User: The target is a DUF2141 domain-containing protein from an unclassified Acidovorax.

Target sequence: MARAHAADVRVGIENLPTVPSRIFVAVYDSAETMKSNTPLRTEITGAQGDPTVVSFRDLPAGTYAFVAFADENSNGKLDTNLVGMPTERYGFSNNVMGLFGPPDFNAASVQVPDQPKSISIKLR

Starting nanobody, numbered sequentially: DVQLVESGGGSVQAGGSLRLSCAASGKILSIVNMGWFRQAPGKEREGVAAGYSSGGGKYYADSVKGRFTVSLDNAENTVYLQMNSLKPEDTALYYCAAIVSQRDSRGYEKDDMYWGQGTQVTVSS

Modelled complex:
Amino acid sequence: MARAHAADVRVGIENLPTVPSRIFVAVYDSAETMKSNTPLRTEITGAQGDPTVVSFRDLPAGTYAFVAFADENSNGKLDTNLVGMPTERYGFSNNVMGLFGPPDFNAASVQVPDQPKSISIKLR
Amino acid sequence: DVQLVESGGGSVQAGGSLRLSCAASGKILSIVNMGWFRQAPGKEREGVAAGYSSGGGKYYADSVKGRFTVSLDNAENTVYLQMNSLKPEDTALYYCAAIVSQRDSRGYEKDDMYWGQGTQVTVSS
């Protein structure tokens, strides 16, 4: 009926840099969208304590990967170096960090049920 | 601090097998990820195989798929690499690497990458 198969997801962002300006969290619903950086949604909040919480309301039940980064220079973007690697602190759901580069969608994937869920992401 | 100690390297004829081990010790809150890299003379270091402690996915370089198997023993903080059907092209210095979570003096978690000293694998025709 009304709200079938959707839930609120609270993402606690931990291990923050000393003076973060803003925290961005992006959610991806497939490997393709994660690789192409086309998030389903992006939420932004000012850093306020450790953890700082970001919420995604009415997220349909399914499989998702979450990526968080601290926009330390307040330019609103995840800065990358000349070879396309992030230069700001960031983290992935399941707190994975790949030995051979960023983790893929499967390594970071989280099952979101049709009821409220909380996850945590530690920045690195 | 954290130390990674490899063992199991050596010389073997093509077609043979070797099993590498790497144990992590020290100030460890948890192991996130452990794996193996290798470097042959005159070549860049390359990733070989890795796995997550949570029992998630495993990674293998295309050149070793079907021949090498990585496994982790979470209780011993140890990663293994079973190397079968070895080829001369597998000759290299093999390094263990791990991403380890530690707790700093303020109680925050910090993940860092640690490397072993390497163990030589030589495969002769």

Reply: Nothing here is measured: every structure and every effect on binding is a model's prediction.

User: Does N33L reduce the binder's predicted affinity for the target?

Reply: Yes, sharply. N33, in the binder's CDR1, rests against target L99. With leucine there, no reliable binding arrangement emerges. Leucine might seem a natural partner for L99, but it removes a polar group, which this spot may need.

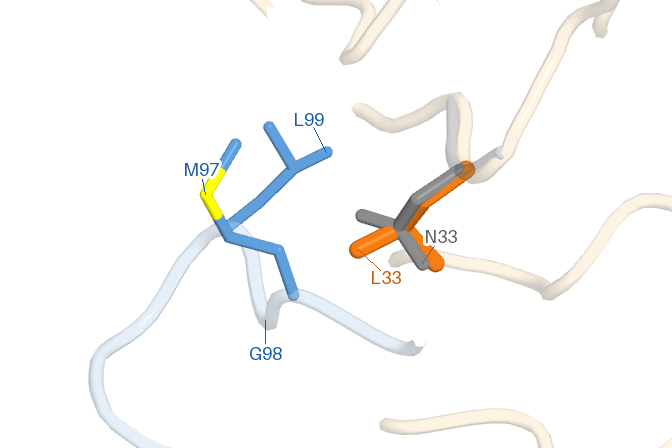
Close-up of N33L near target M97, G98 and L99, with the old side chain gray, the new one orange and target residues blue. In every panel, a dashed line is a polar contact in that particular model; the text goes by what most predictions agree on, which may be fewer bonds.

User: Tell me what D111F does to predicted affinity.

Reply: It lowers it greatly. D111, in CDR3, touches target M97 and forms a salt bridge with target R124. The phenylalanine version cannot be placed with confidence. Either the lost charge or the added bulk could be responsible.

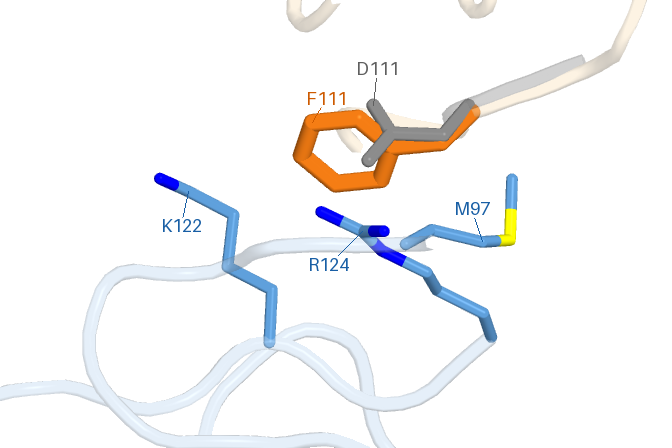
Close-up of D111F with target M97, K122 and R124.

User: Compared with the working design, does Y59N improve predicted binding?

Reply: No, it declines. Y59, in CDR2, lies against target F100. Asparagine still reaches F100, and binder A50 picks up target L99, but a small amide is probably a poor substitute for an aromatic ring beside phenylalanine.

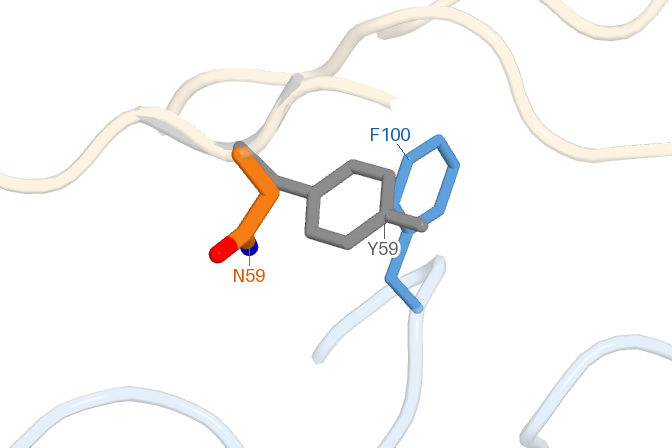
Close-up of Y59N with target F100.

User: Do Y108F and D111S together reduce predicted affinity?

Reply: Yes, they do, and the binder sits differently. In CDR3, Y108 only grazes target N15, whereas F108 meets target R10, G12 and S118 through S120. S111 leaves target M97 and R124 for N94 and a backbone hydrogen bond with N95. The new placement seems a poorer fit, though neither mutation can be singled out.

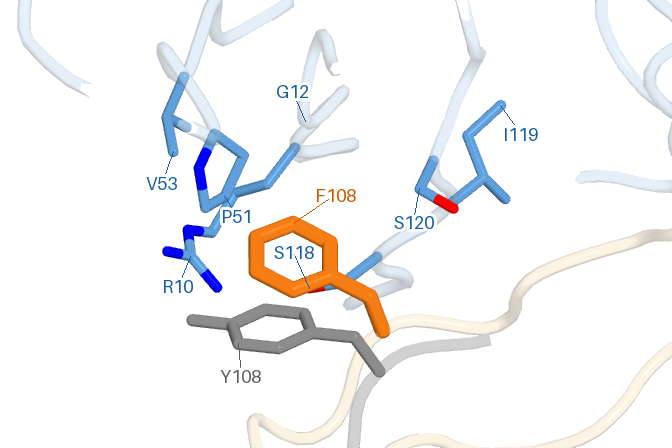
Close-up of Y108F with target R10, G12, S118, I119 and S120.

User: What do N33D and D111A do to predicted affinity?

Reply: They raise it greatly, and this becomes the working design. D33 keeps the contact with target L99, adds G98 and hydrogen-bonds to the L99 backbone, plausibly because a carboxylate is a good acceptor for a backbone NH. A111 gives up the salt bridge but still touches target M97 and R124, so that bridge is dispensable here.

Elsewhere, binder A50 reaches target L99, while binder Y52 gains target P103 and a hydrogen bond to the target's D104 backbone. The credit belongs to the pair.

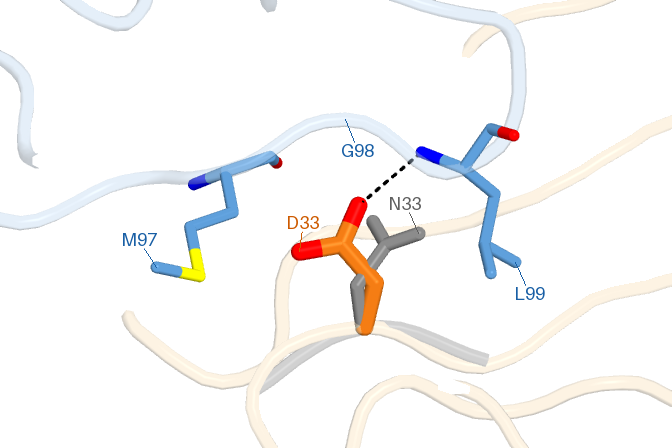
Close-up of N33D with target M97, G98 and L99.

User: Against this working design, do Y59F and K110Y improve predicted binding?

Reply: No, it declines steeply. In the working design, Y59 hydrogen-bonds to the target's L99 backbone. Phenylalanine keeps the contact with target F100 but lacks the hydroxyl for that bond. In CDR3, K110 brushes target R89 and R124, and tyrosine only R124. Binder Y52 also loses its bond to the target's D104 backbone, and binder Y108 leaves target P17. The missing hydroxyl is a plausible cause, but K110Y may contribute.

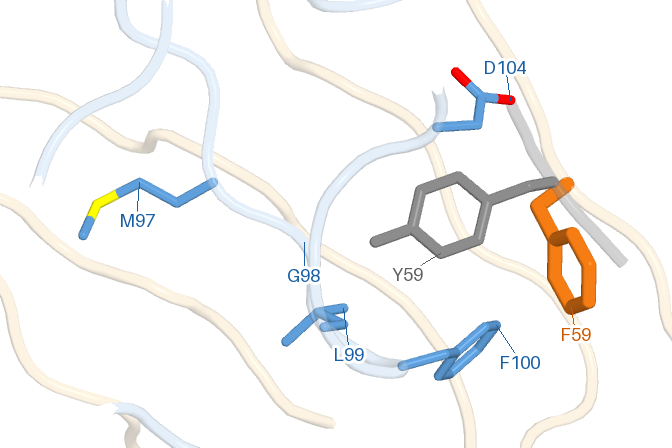
Close-up of Y59F with target L99, F100 and D104.

User: Do D33T and M113Y reduce predicted affinity?

Reply: No, they leave it about as is, and the working design stays. T33 trades aspartate's contacts with target G98 and L99 for a hydrogen bond to the M97 backbone. In CDR3, Y113 touches target M85 and L99, as methionine does. Binder F37 loses contact with L99, and binder Y59 its bond to that residue. A short polar side chain at 33 may suffice, although the tyrosine could be offsetting a loss.

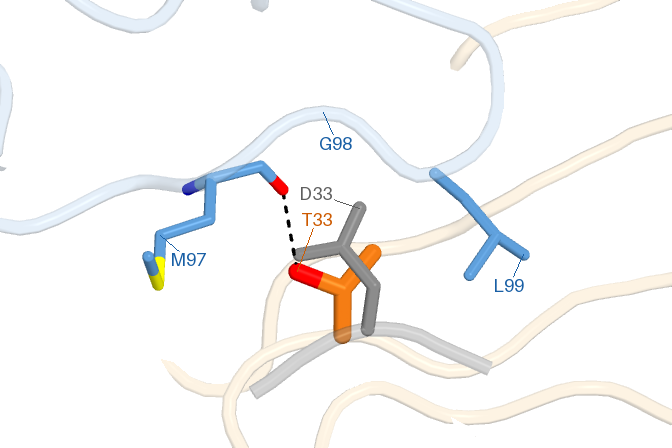
Close-up of D33T with target M97, G98 and L99.

User: Tell me what D33I and A98W do to predicted affinity.

Reply: They lower it greatly. I33 touches target L99, but its side chain cannot hydrogen-bond. Binder A98, in CDR3, skims L99, while the much larger tryptophan finds no lasting target contact.

The surrounding contacts shift too. Binder Y52 exchanges target P103 and the D104 backbone for the M97 backbone, binder Y59 loses its L99 bond and meets target D104, and binder Y108 bonds to the target's L16 backbone. Lost polarity at 33, crowding at 98, or both could explain the drop.

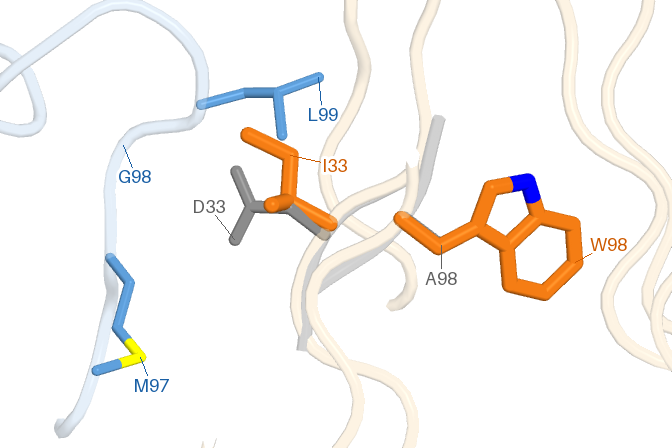
Close-up of D33I and A98W with target M97, G98 and L99.

User: Does the version with A98D and E109Q have better predicted binding than the working design?

Reply: No, it is far weaker, and the model finds no dependable complex. E109, in CDR3, forms salt bridges with target K122 and R124 and backbone hydrogen bonds with N15 and R89. Neutral glutamine cannot make salt bridges, and A98D puts a charge near the hydrophobic target L99. Either could be costly.

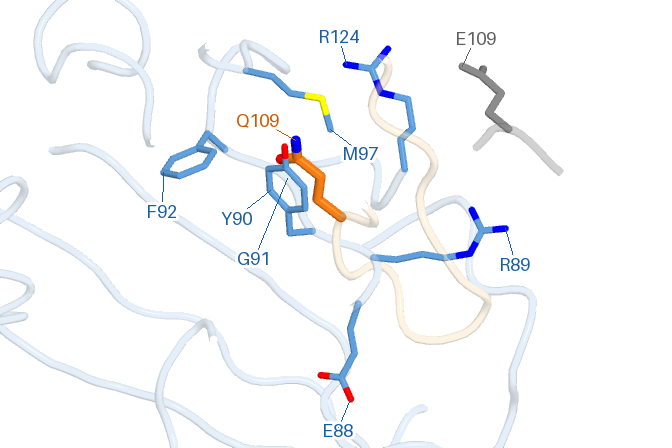
Close-up of E109Q with target R89, M97 and R124.

User: Do D33E and Y59F reduce predicted affinity?

Reply: Yes, severely, leaving the binder's placement uncertain. Both original residues hydrogen-bond to the target's L99 backbone. Glutamate keeps the charge but may be too long for that geometry, and phenylalanine drops the hydroxyl. Both designs carrying Y59F fare badly, though it never appears alone.

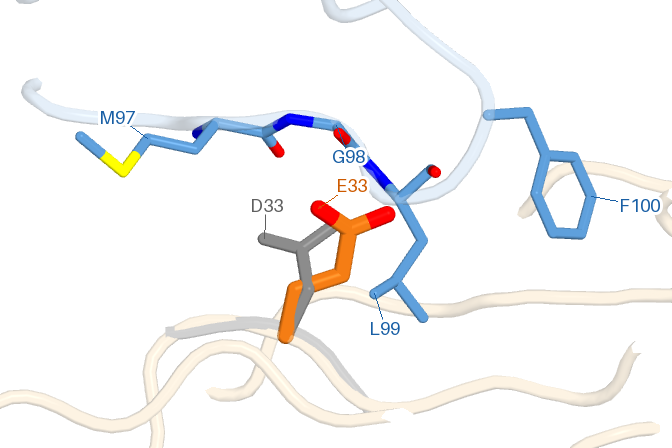
Close-up of D33E with target M97, G98, L99 and F100.

User: What does S54F do to predicted affinity?

Reply: It raises it, and S54F joins N33D and D111A in the working design. S54, in CDR2, hardly reaches target V96, whereas phenylalanine settles against both V96 and N94. Binder Y52 gains further contact with target D104, while binder D33 loses target G98. The ring probably covers hydrophobic surface that serine leaves exposed.

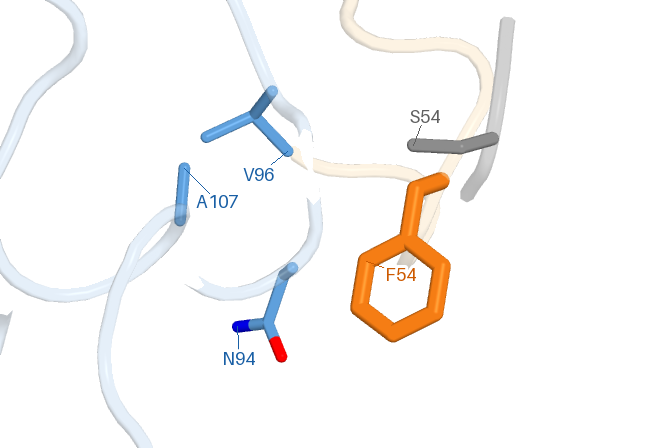
Close-up of S54F with target N94, V96 and A107.

User: Compared with that working design, do Y59L and M113W improve predicted binding?

Reply: No, it declines. L59 stays against target F100 but loses the bond to the L99 backbone. W113 keeps target L99 and loses M85. Binder I99 gains target G98, but binder Y52 loses contact with target M97 and part of its hold on D104. This again suggests that the tyrosine at 59 matters, though the tryptophan may share the blame.

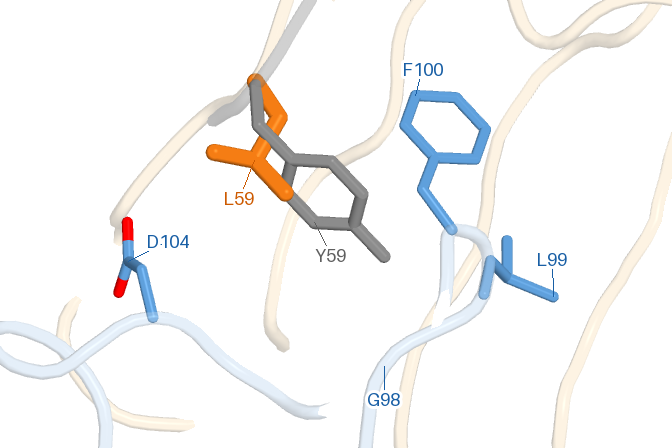
Close-up of Y59L with target G98, L99, F100 and D104.

User: Does Y108L reduce predicted affinity?

Reply: No, it stays about level, and the working design keeps Y108. Leucine preserves tyrosine's contacts with target N15, L16 and P17 and adds R89. The binder's own D104 gains a salt bridge with target R89, but binder R106 comes near that like charge and leaves target P17. These changes may cancel, and an aromatic ring seems unnecessary here.

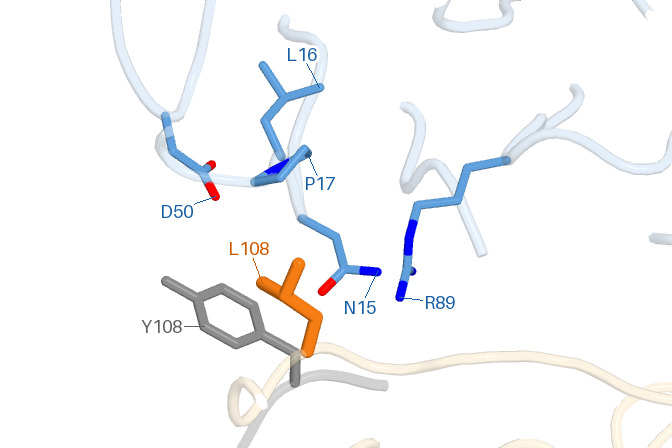
Close-up of Y108L with target N15, L16, P17 and R89.

User: Tell me what Y52P does to predicted affinity.

Reply: It lowers it. Y52, in CDR2, lies against target M97, P103, D104 and A107 and hydrogen-bonds to D104, including its backbone. Proline holds no consistent contact with the target. Binder Y59 also loses its bond to target L99, and binder R106 leaves target P17. Proline probably lacks the reach to replace the ring and hydroxyl, and may distort the local backbone.

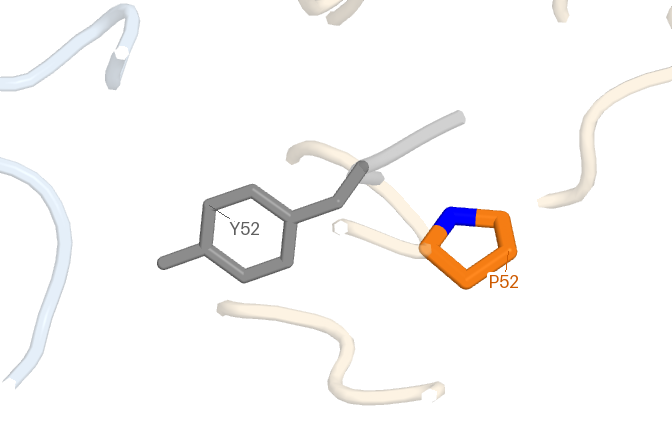
Close-up of Y52P in the binder.

User: Do Y52K and M113E improve predicted binding over the working design?

Reply: No, it declines drastically, with no trustworthy bound arrangement. Lysine could in principle pair with target D104, but it lacks the ring that fits beside target M97 and P103. Glutamate puts a charge where methionine meets the hydrophobic target M85 and L99. Both are plausible liabilities, and their effects cannot be separated.

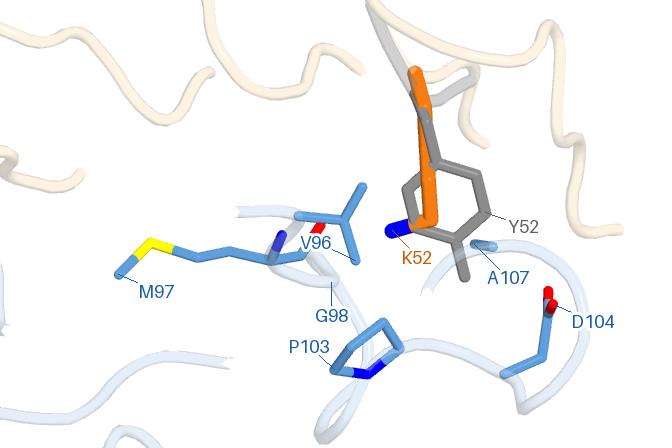
Close-up of Y52K with target M97, P103, D104 and A107.

User: Which design is best overall, and what does this target want from a binder?

Reply: The best carries N33D, S54F and D111A. It is predicted to bind far better than the starting nanobody, with a confidently modelled interface.

Final sequence: DVQLVESGGGSVQAGGSLRLSCAASGKILSIVDMGWFRQAPGKEREGVAAGYSFGGGKYYADSVKGRFTVSLDNAENTVYLQMNSLKPEDTALYYCAAIVSQRDSRGYEKADMYWGQGTQVTVSS

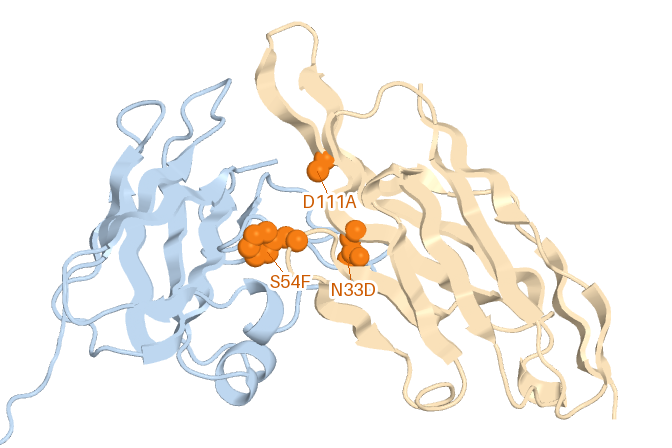
The whole final complex, with the target pale blue, the binder pale orange and side chains that differ from the start as orange spheres.

The predictions favor hydrophobic cover for the target's loop from V96 to F100, combined with hydrogen bonds to its backbone. Binder F37, A50, I99 and M113 surround target L99, while binder D33 and Y59 bond to its backbone. Position 33 appears to need a short polar side chain, with aspartate or possibly threonine preferred. Tyrosine is favored at 59, beside target F100, and at 52, beside target P103 and D104. Phenylalanine at 54 adds cover over target V96.

In CDR3, the predictions favor keeping acidic E109 opposite target K122 and R124, with a small alanine at 111. Position 108 accepts tyrosine or leucine, and 113 appears to tolerate tyrosine.

They argue against hydrophobic residues at 33, phenylalanine at 111 and replacing Y52 or Y59. Less certainly, since these changes only appear in pairs, they also disfavor glutamate at 33, bulk or charge at 98, neutralizing E109 and a negative charge at 113.